The target was a DUF2867 domain-containing protein: MAKAFRYPPDGALMQYYRPGDFLDSQSVPLPHPAPDAAGLTIAIFFNMPGWVHLLLGLRNLLMAPFGLKIGSQADIAPPTLEQINDCSYSGIFAVHSATPAEVILGTNDKHLDFRVSILKDEATDCVSLSTWVRPHNLFGRAYLAGVYPFHRLIVARCLANARKLGLTASN

The starting design was a 63-residue minibinder: QPPSLSFFSSLFSFFHSLFRLVVKIVKEEIKNNGEDEEELEELEEEIEEIEPDWIEFWLEFVQ

A model of the two together, with the target as the first chain:
Amino acid sequence: MAKAFRYPPDGALMQYYRPGDFLDSQSVPLPHPAPDAAGLTIAIFFNMPGWVHLLLGLRNLLMAPFGLKIGSQADIAPPTLEQINDCSYSGIFAVHSATPAEVILGTNDKHLDFRVSILKDEATDCVSLSTWVRPHNLFGRAYLAGVYPFHRLIVARCLANARKLGLTASN
Amino acid sequence: QPPSLSFFSSLFSFFHSLFRLVVKIVKEEIKNNGEDEEELEELEEEIEEIEPDWIEFWLEFVQ
């Protein structure tokens, strides 16, 4: 089960964070044997259930008249480990940084800036998915307020996949 | 009465209905995968945390 997580003050998202920005973090127990952050990113962020792809398609349909950037993760092949680790993946979300402990993905838009962190936190024996958002205008704030519960649910279900990875990799 | 207040109330009701539909789909997916009652209980606990946080967030946005 995903739990609320306090994002560490030395984590890579803190380079973006300013007081007043949205920051949400959830975590699950780290699967063992533990992949590096790139492997966790593929297992969690690039392995979304079909209903998530449907919601992203609906979002794109509803938000297109408002000029929100149109894209769907369902339409883009997942990255390789190499593409994550060398930050060369630039599908719908670019990889901005990658270390064995943390991968940052995201994009900037006229309505909001957005980053996702996949953090392998060995000190607490967990993997977290954290989301930073800075809205630039009222539309960006309205979008964030509207998608918030869907985001929480999506993150929780994606992190549940990491638990299943540990169960299948118990060798 | 101001149109912005009525508009935000209608918008919230729409997204709340959509969220409830998505929760129903996720519960059915868990049941269809042969997952146990424990995973459904975990989902219910997550939803119970999400909805009050969402209402609080929405109230802050309207202010």
């Amino acid at each position: 089960m995903a739990k609320a997580f306090r994002y560490p003050p030395d984590g890579a998202l803190m380079q973006y964070y300013r007081p007043g920005d949205f920051l949400d973090s959830q975590s699950v127990p780290l699967p063992h044997p533990a992949p590096d952050a790139a492997g966790l990113t593929i297992a969690i962020f690039f392995n979304m259930p079909g209903w998530v792809h449907l919601l992203l398609g609906l979002r794109n349909l509803l938000m297109a008249p408002f000029g929100l950037k149109i894209g769907s993760q369902a339409d883009i092949a997942p990255p390789t480990l190499e593409q994550i680790n060398d930050c060369s993946y630039s599908g719908i979300f670019a990889v901005h940084s990658a270390t064995p402990a943390e991968v940052i993905l995201g994009t900037n838009d006229k309505h909001l800036d957005f980053r996702v962190s996949i953090l392998k936190d060995e000190a607490t024996d967990c993997v977290s998915l954290s989301t930073w958002v800075r809205p630039h205008n009222l539309f960006g704030r309205a979008y964030l307020a509207g998608v918030y519960p869907f985001h929480r649910l999506i993150v929780a279900r994606c992190l549940a996949n990491a638990r299943k990875l540990g169960l299948t990799a118990s060798n | 009465q101001p149109p912005s207040l009525s508009f935000f109330s209608s918008l919230f009701s729409f997204f709340h209905s959509l969220f409830r539909l998505v929760v129903k789909i996720v519960k059915e997916e868990i049941k269809n995968n042969g997952e146990d009652e424990e995973e459904l209980e975990e989902l219910e606990e997550e939803i119970e945390e999400i909805e009050p946080d969402w209402i609080e967030f929405w109230l802050e946005f309207v202010q």

The site was largely helical. Binder helix 1 lay against target W51, L55, F150 and L153, while helix 2 reached along R152, Y148, A145 and R141. All structures and binding changes here were predicted by computer, not measured. Below, mutated residues belong to the binder and their contact partners to the target.

## Mutant 1

F57->M replaced a helix 2 ring that rested on L144, A145 and Y148. Predicted affinity improved over the start, making this the current lead. Methionine kept A145 and Y148 and reached target F22, perhaps because a flexible chain settled more easily there.

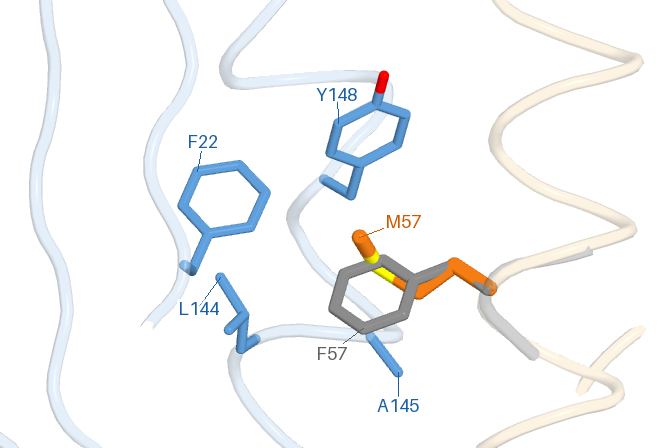
F57->M beside target F22, L144, A145 and Y148, with the old side chain gray, the new orange and target residues blue. Each close-up shows one of several predicted models, with close polar atoms joined by dashes; the description keeps to bonds found in a majority of the models.

## Mutant 2

F19->L altered a contact with P149, F150 and L153, and L43->W enlarged a residue that grazed L153. The model indicated impaired binding, and both were dropped. W43 reached M1, L153, A156 and R157, but L19 lost L153. Either the missing ring or the added bulk could have been responsible.

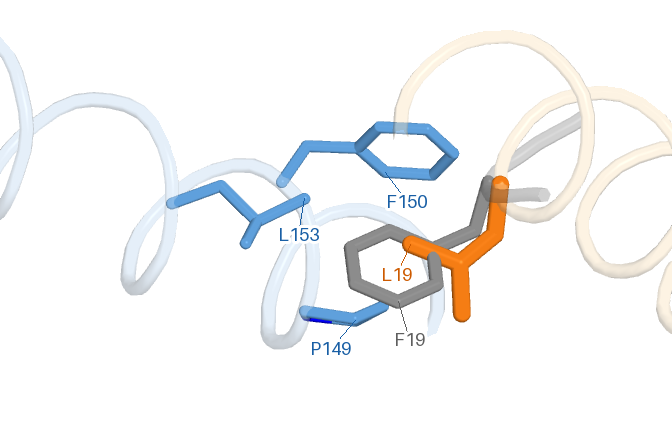
F19->L with target P149, F150 and L153.

## Mutant 3

V26->D and I30->M changed residues touching W51 and R157, respectively. W54->H changed one on A145, Y148 and P149, and F61->L one on L138, R141, A142 and A145. This form was predicted to grip more tightly and became the current lead.

D26 hydrogen-bonded to W51 and formed a salt bridge with R157, which M30 still touched. H54 preserved the hydrogen bond to the A145 backbone, and L61 retained R141 and A142. The new polar pairing plausibly helped, though no mutation was isolated.

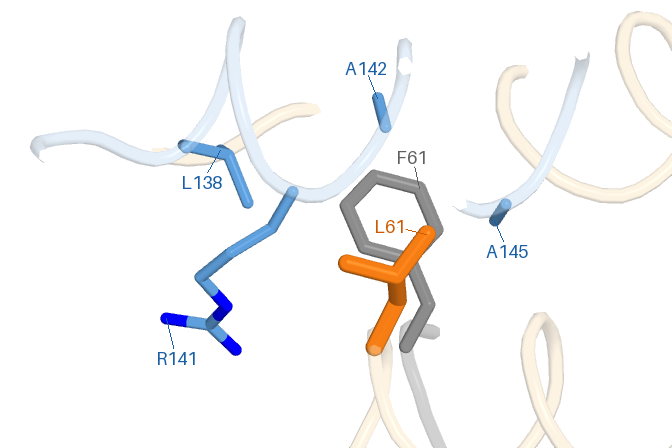
F61->L with target L138, R141, A142 and A145.

## Mutant 4

L18->S, E29->R and E49->N replaced residues that, respectively, touched F150, hydrogen-bonded to the G50 backbone and brushed R152. Modelled in complex, the mutant seemed a far weaker binder and was discarded. The pose shifted, S18 only skimmed L55 and L58, and R29 and N49 had no steady partners. Polarity on a greasy patch, or the charge reversal, may have unseated helix 1.

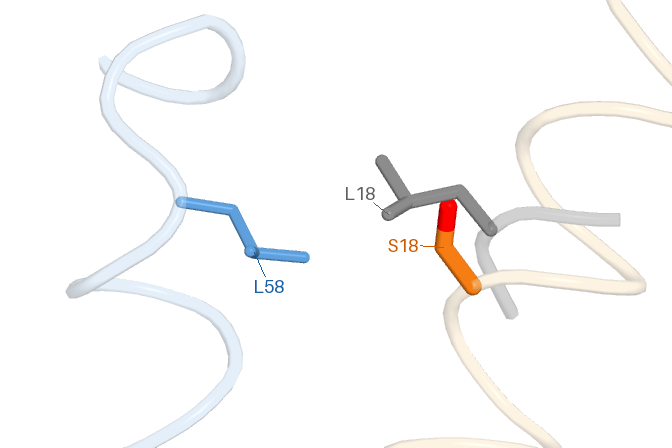
L18->S near target L58, with the old binder laid onto the new pose.

## Mutant 5

S10->F and I55->L changed residues without steady contacts. D26->V removed the partner of W51 and R157, and M57->F changed the residue on F22, L144, A145 and Y148. Predicted affinity stayed level with the current lead, which was retained. V26 lost the polar bonds but still packed, and F57 kept the same neighbors, so neither D26 nor M57 appeared essential here.

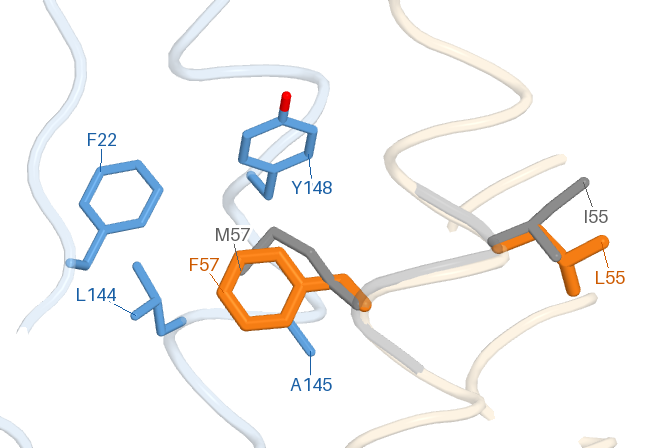
M57->F and I55->L with target F22, L144, A145 and Y148.

## Mutant 6

L18->A shortened a side chain lying on F150. The model reported essentially unaltered binding, and leucine stayed. Alanine still touched F150, suggesting that a small nonpolar group sufficed.

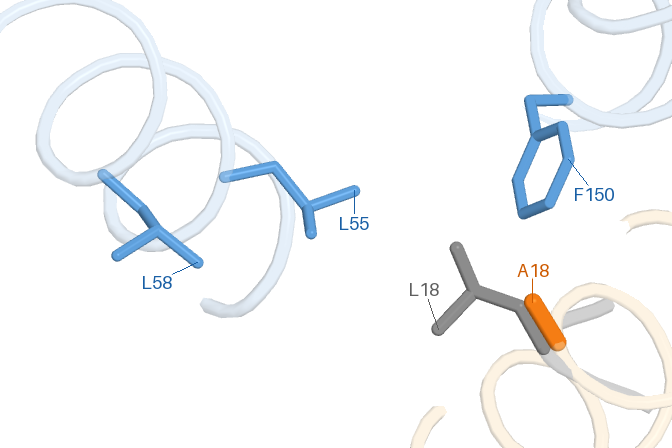
L18->A with target L55, L58 and F150.

## Mutant 7

E35->Y replaced a loop residue salt-bridged to K164, and E44->D one with no steady contact. This form had a tighter predicted grip and became the current lead. Y35 lay against M1, A160 and K164 and hydrogen-bonded to N161 and the backbones of A160 and N161. Since D44 remained unengaged, tyrosine's combination of ring and hydroxyl was the likelier cause.

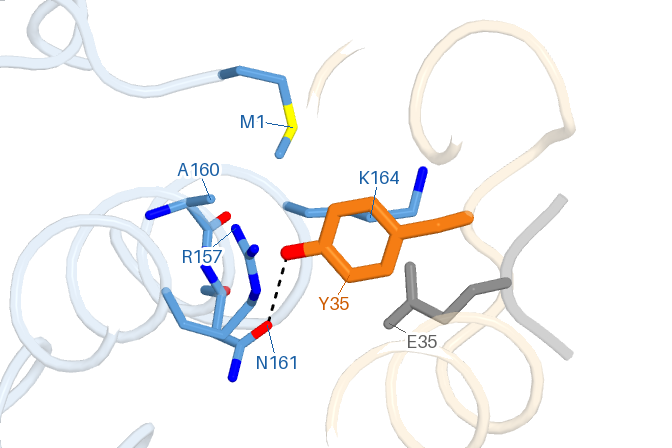
E35->Y with target M1, A160, N161 and K164.

## Mutant 8

V22->I changed a contact with W51, L55 and F150, and Y35->G removed the ring beside A160 and N161. E39->T and D53->E altered the salt-bridge partners of K164 and R152, respectively. The modelled complex looked much weaker, and nothing was kept. I22 and E53 preserved their contacts while G35 and T39 lost theirs, pointing to the loop and nearby helix.

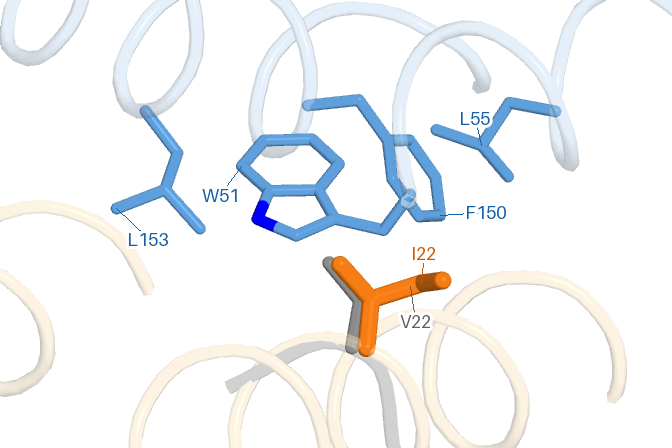
V22->I with target W51, L55, F150 and L153.

## Mutant 9

S13->L changed a residue off the interface, D26->V one on W51, L153 and R157, and E46->L one grazing M1, A2 and A156. Computed affinity hardly moved, so the current lead stood. V26 packed without polar bonds, L46 made only glancing contact, and L13 made no steady contact. The salt bridge again seemed dispensable.

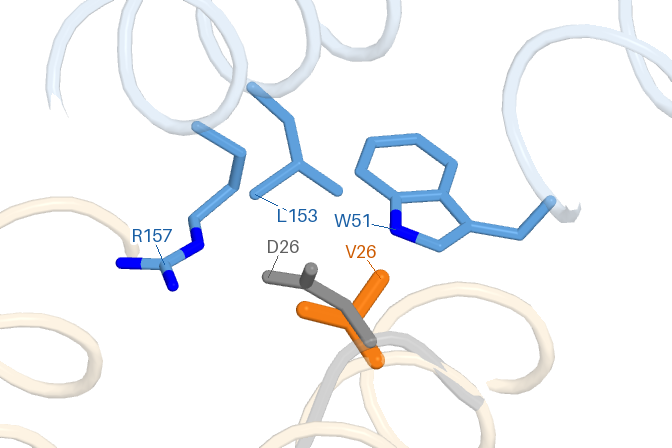
D26->V with target W51, L153 and R157.

## Mutant 10

P3->F changed a loop residue on L138, and L43->Y one brushing L153 and R157. The model indicated poorer binding, and neither was adopted. F3 kept L138 and Y43 pressed against L153 and R157, while binder D26 lost L153. As with tryptophan, a ring at 43 may have crowded its neighbors, though losing proline could also have mattered.

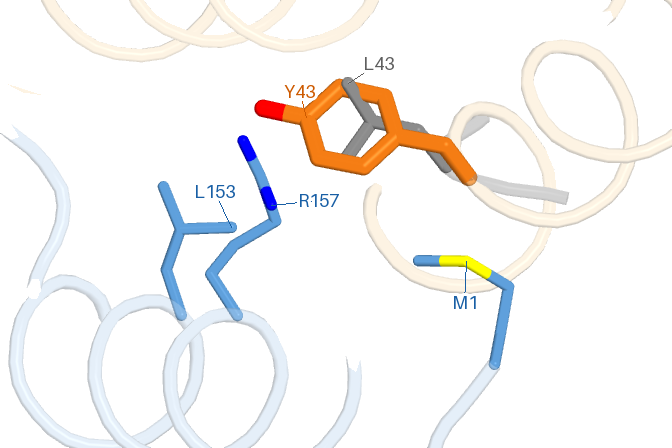
L43->Y with target M1, L153 and R157.

## Mutant 11

N33->D placed a charge at the end of helix 1, where asparagine touched L165. This form was predicted to hold about as tightly and was not kept. D33 added a salt bridge to R157, perhaps worth little because binder D26 already paired with that arginine.

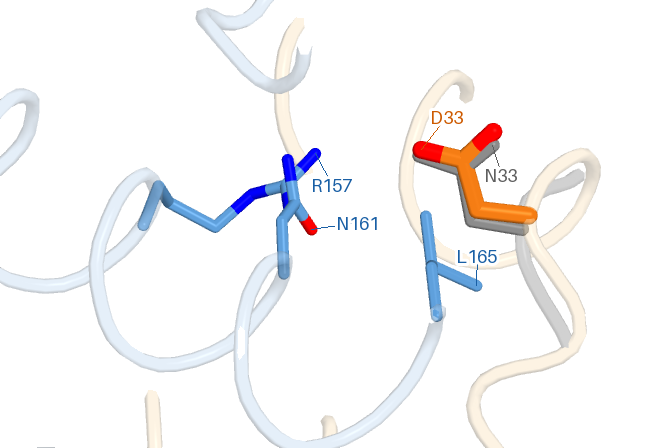
N33->D with target R157, N161 and L165.

## Mutant 12

S10->F, off the interface, and N33->D, beside L165, joined E46->F, where glutamate had skimmed M1, A2 and A156. In the modelled complex this seemed a stronger binder, and it became the current lead. F46 nestled against target Q26, R152, L153 and A156, D33 paired with R157, and F10 stayed unengaged. The other two mutations had appeared in neutral mutants, so the new packing at 46 was the likeliest contributor.

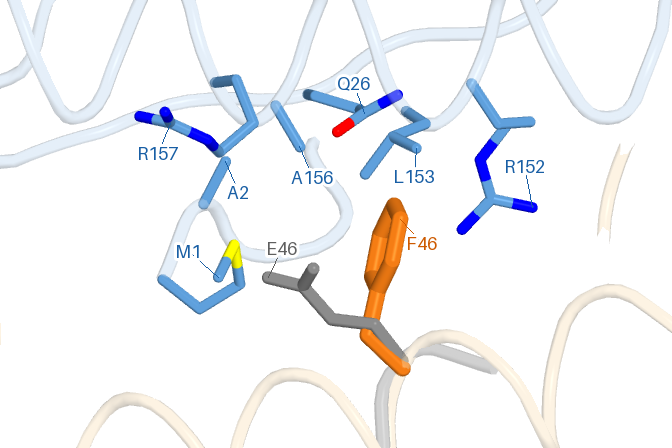
E46->F with target Q26, R152, L153 and A156.

## Mutant 13

S13->L, off the interface, accompanied three reversions: D26->V at W51 and R157, M30->I at R157, and M57->F at F22, L144, A145 and Y148. Predicted affinity fell sharply, leaving the current lead in place. Packing at these positions persisted, but the polar bonds at 26 vanished and binder E29 and Y35 lost hydrogen bonds. Changes tolerated earlier may have become costly in this combination.

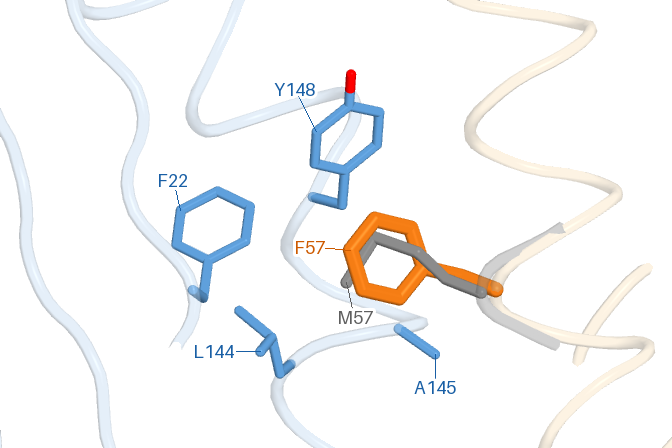
M57->F with target F22, L144, A145 and Y148.

## Mutant 14

E42->D and L43->M altered contacts with M1. M57->L changed the residue on F22, L144, A145 and Y148, and L61->A the one on R141 and A142. The model reported impaired binding, and all were dropped. M43 gained L153 and R157, but D42 lost its hydrogen bond, L57 lost F22 and L144, and A61 lost A142. The shorter side chains probably lacked reach.

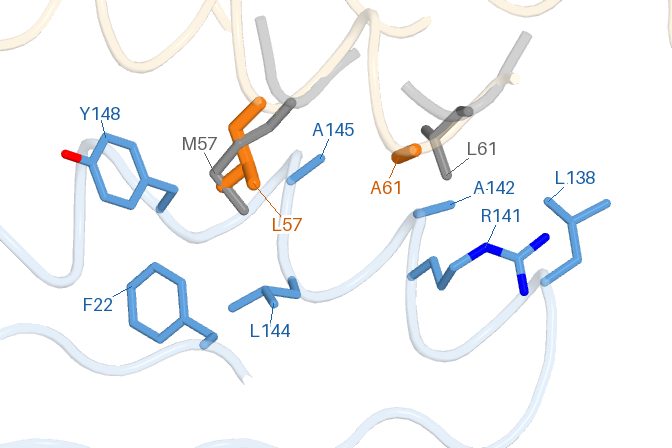
M57->L and L61->A with target F22, R141, A142, L144, A145 and Y148.

## Mutant 15

D26->M replaced the acid bonded to W51 and R157, and F46->T the ring on target Q26, R152, L153 and A156. This form had a looser predicted grip and was set aside. M26 packed without polar bonds, while T46 exchanged the ring's contacts for a hydrogen bond to the A2 backbone. Either loss could have contributed.

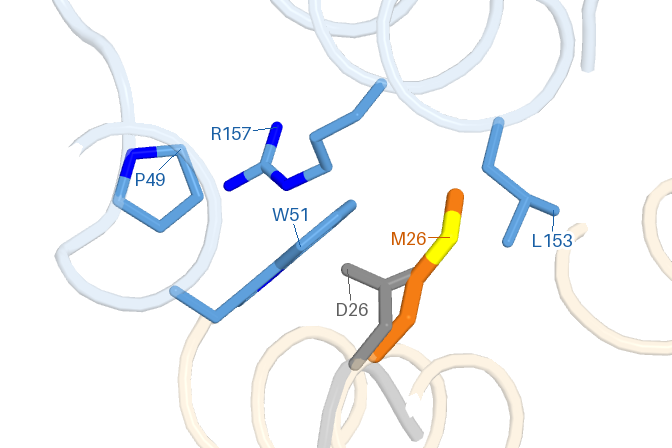
D26->M with target P49, W51, L153 and R157.

## Mutant 16

V23->A trimmed a residue that just reached L153. Once modelled, the mutant seemed no different as a binder, and valine stayed. Alanine also grazed L153, suggesting a peripheral position.

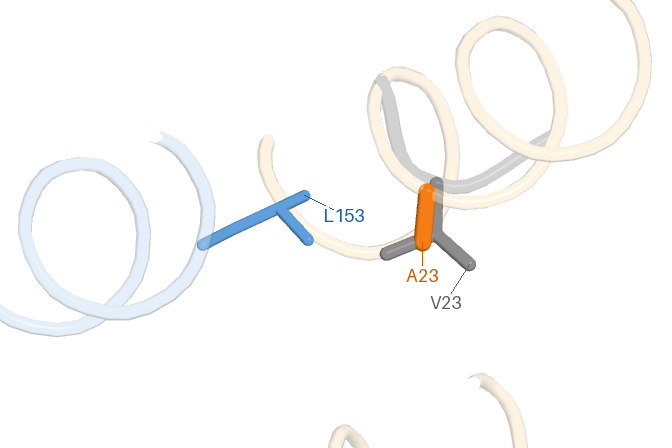
V23->A with target L153.

## Mutant 17

Q1->N and L21->I changed residues with no lasting target contact. Predicted affinity roughly matched the current lead, which remained. Neither replacement engaged the target, which probably explained the indifference.

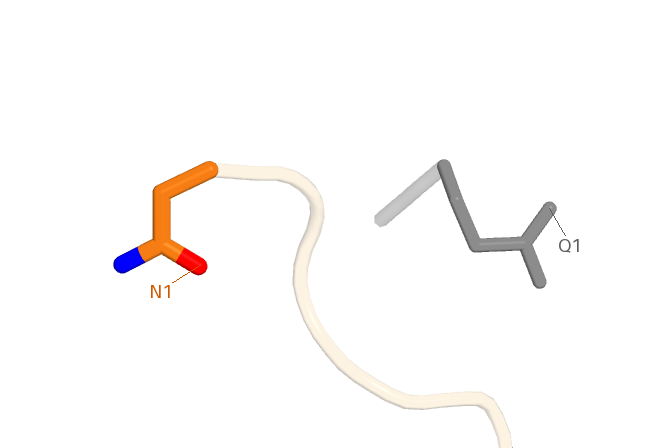
Q1->N, with the old binder laid onto the new pose and no target residue close enough to draw.

## Mutant 18

D26->V, Y35->E, F46->E and M57->F restored starting residues at contacts centered on W51 and R157, on N161, on L153 and on Y148, respectively. The model indicated severely impaired binding, and none was kept. E35 formed salt bridges with R157 and K164, and E46 with R152, while V26 and F57 still packed. The new charge pairs apparently could not replace the lost ring packing and polar bonds.

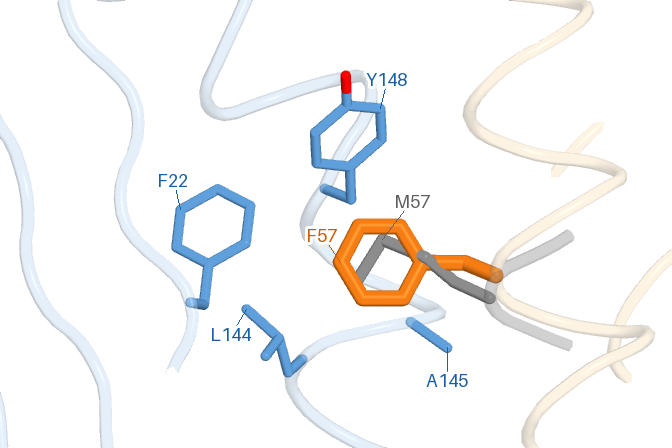
M57->F with target F22, L144, A145 and Y148.

## Mutant 19

F8->L and V23->A shrank residues that brushed L138 and L153, respectively. This form was expected to grip about as tightly, so the current lead stood. Neither new residue held a steady contact, suggesting that those light touches had mattered little.

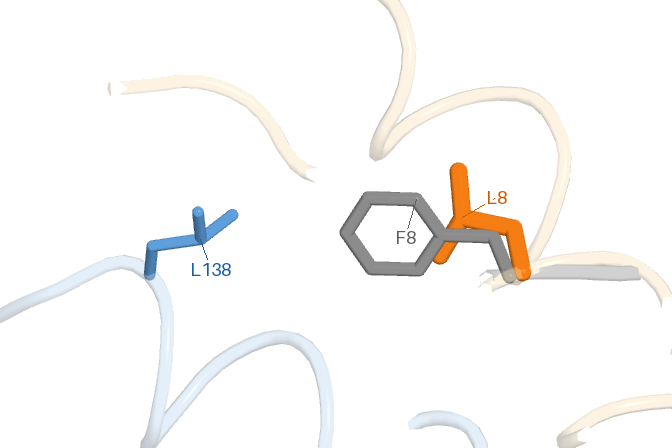
F8->L with target L138.

## What the predictions favored

Mutant 12 was the best design, with far better predicted binding than the start. It carried S10->F, V26->D, I30->M, N33->D, E35->Y, E44->D, E46->F, W54->H, F57->M and F61->L.

Its sequence was: QPPSLSFFSFLFSFFHSLFRLVVKIDKEEMKNDGYDEEELEELDEFIEEIEPDHIEMWLELVQ

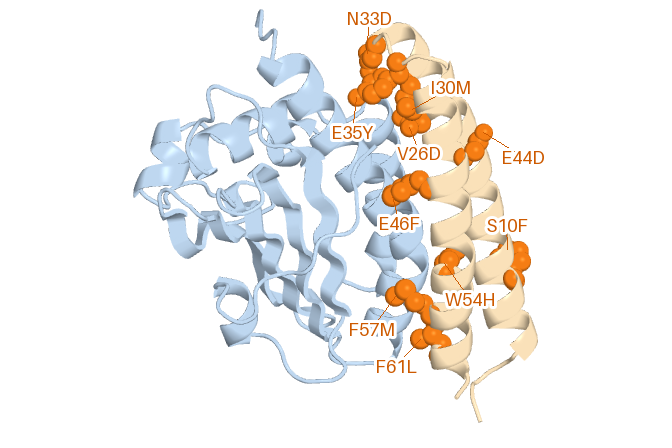
The final complex, with the target pale blue, the binder pale orange and side chains differing from the start as orange spheres.

On helix 1, the predictions favored nonpolar residues at 18, 19, 22 and 25 over the target's W51 and F150 patch, with alanine sufficient at 18. Beside them, binder D26 bonded to target W51 and R157, and binder E29 to the G50 backbone. Valine at 26 was tolerated only in some combinations.

Aromatic residues appeared preferable to glutamate at two positions: tyrosine at 35, against target A160, N161 and K164, and phenylalanine at 46, against R152, L153 and A156. Further along helix 2, the favored design had a hydrogen-bond donor at 54 for the A145 backbone and sizeable hydrophobic side chains at 57 and 61.

The predictions disfavored mutants that removed the rings at 19, 35 or 46, put a ring at 43, shortened 57 and 61 together, or combined serine at 18 with arginine at 29. Each of those mutants carried several mutations, so the blame on any one position remained an inference.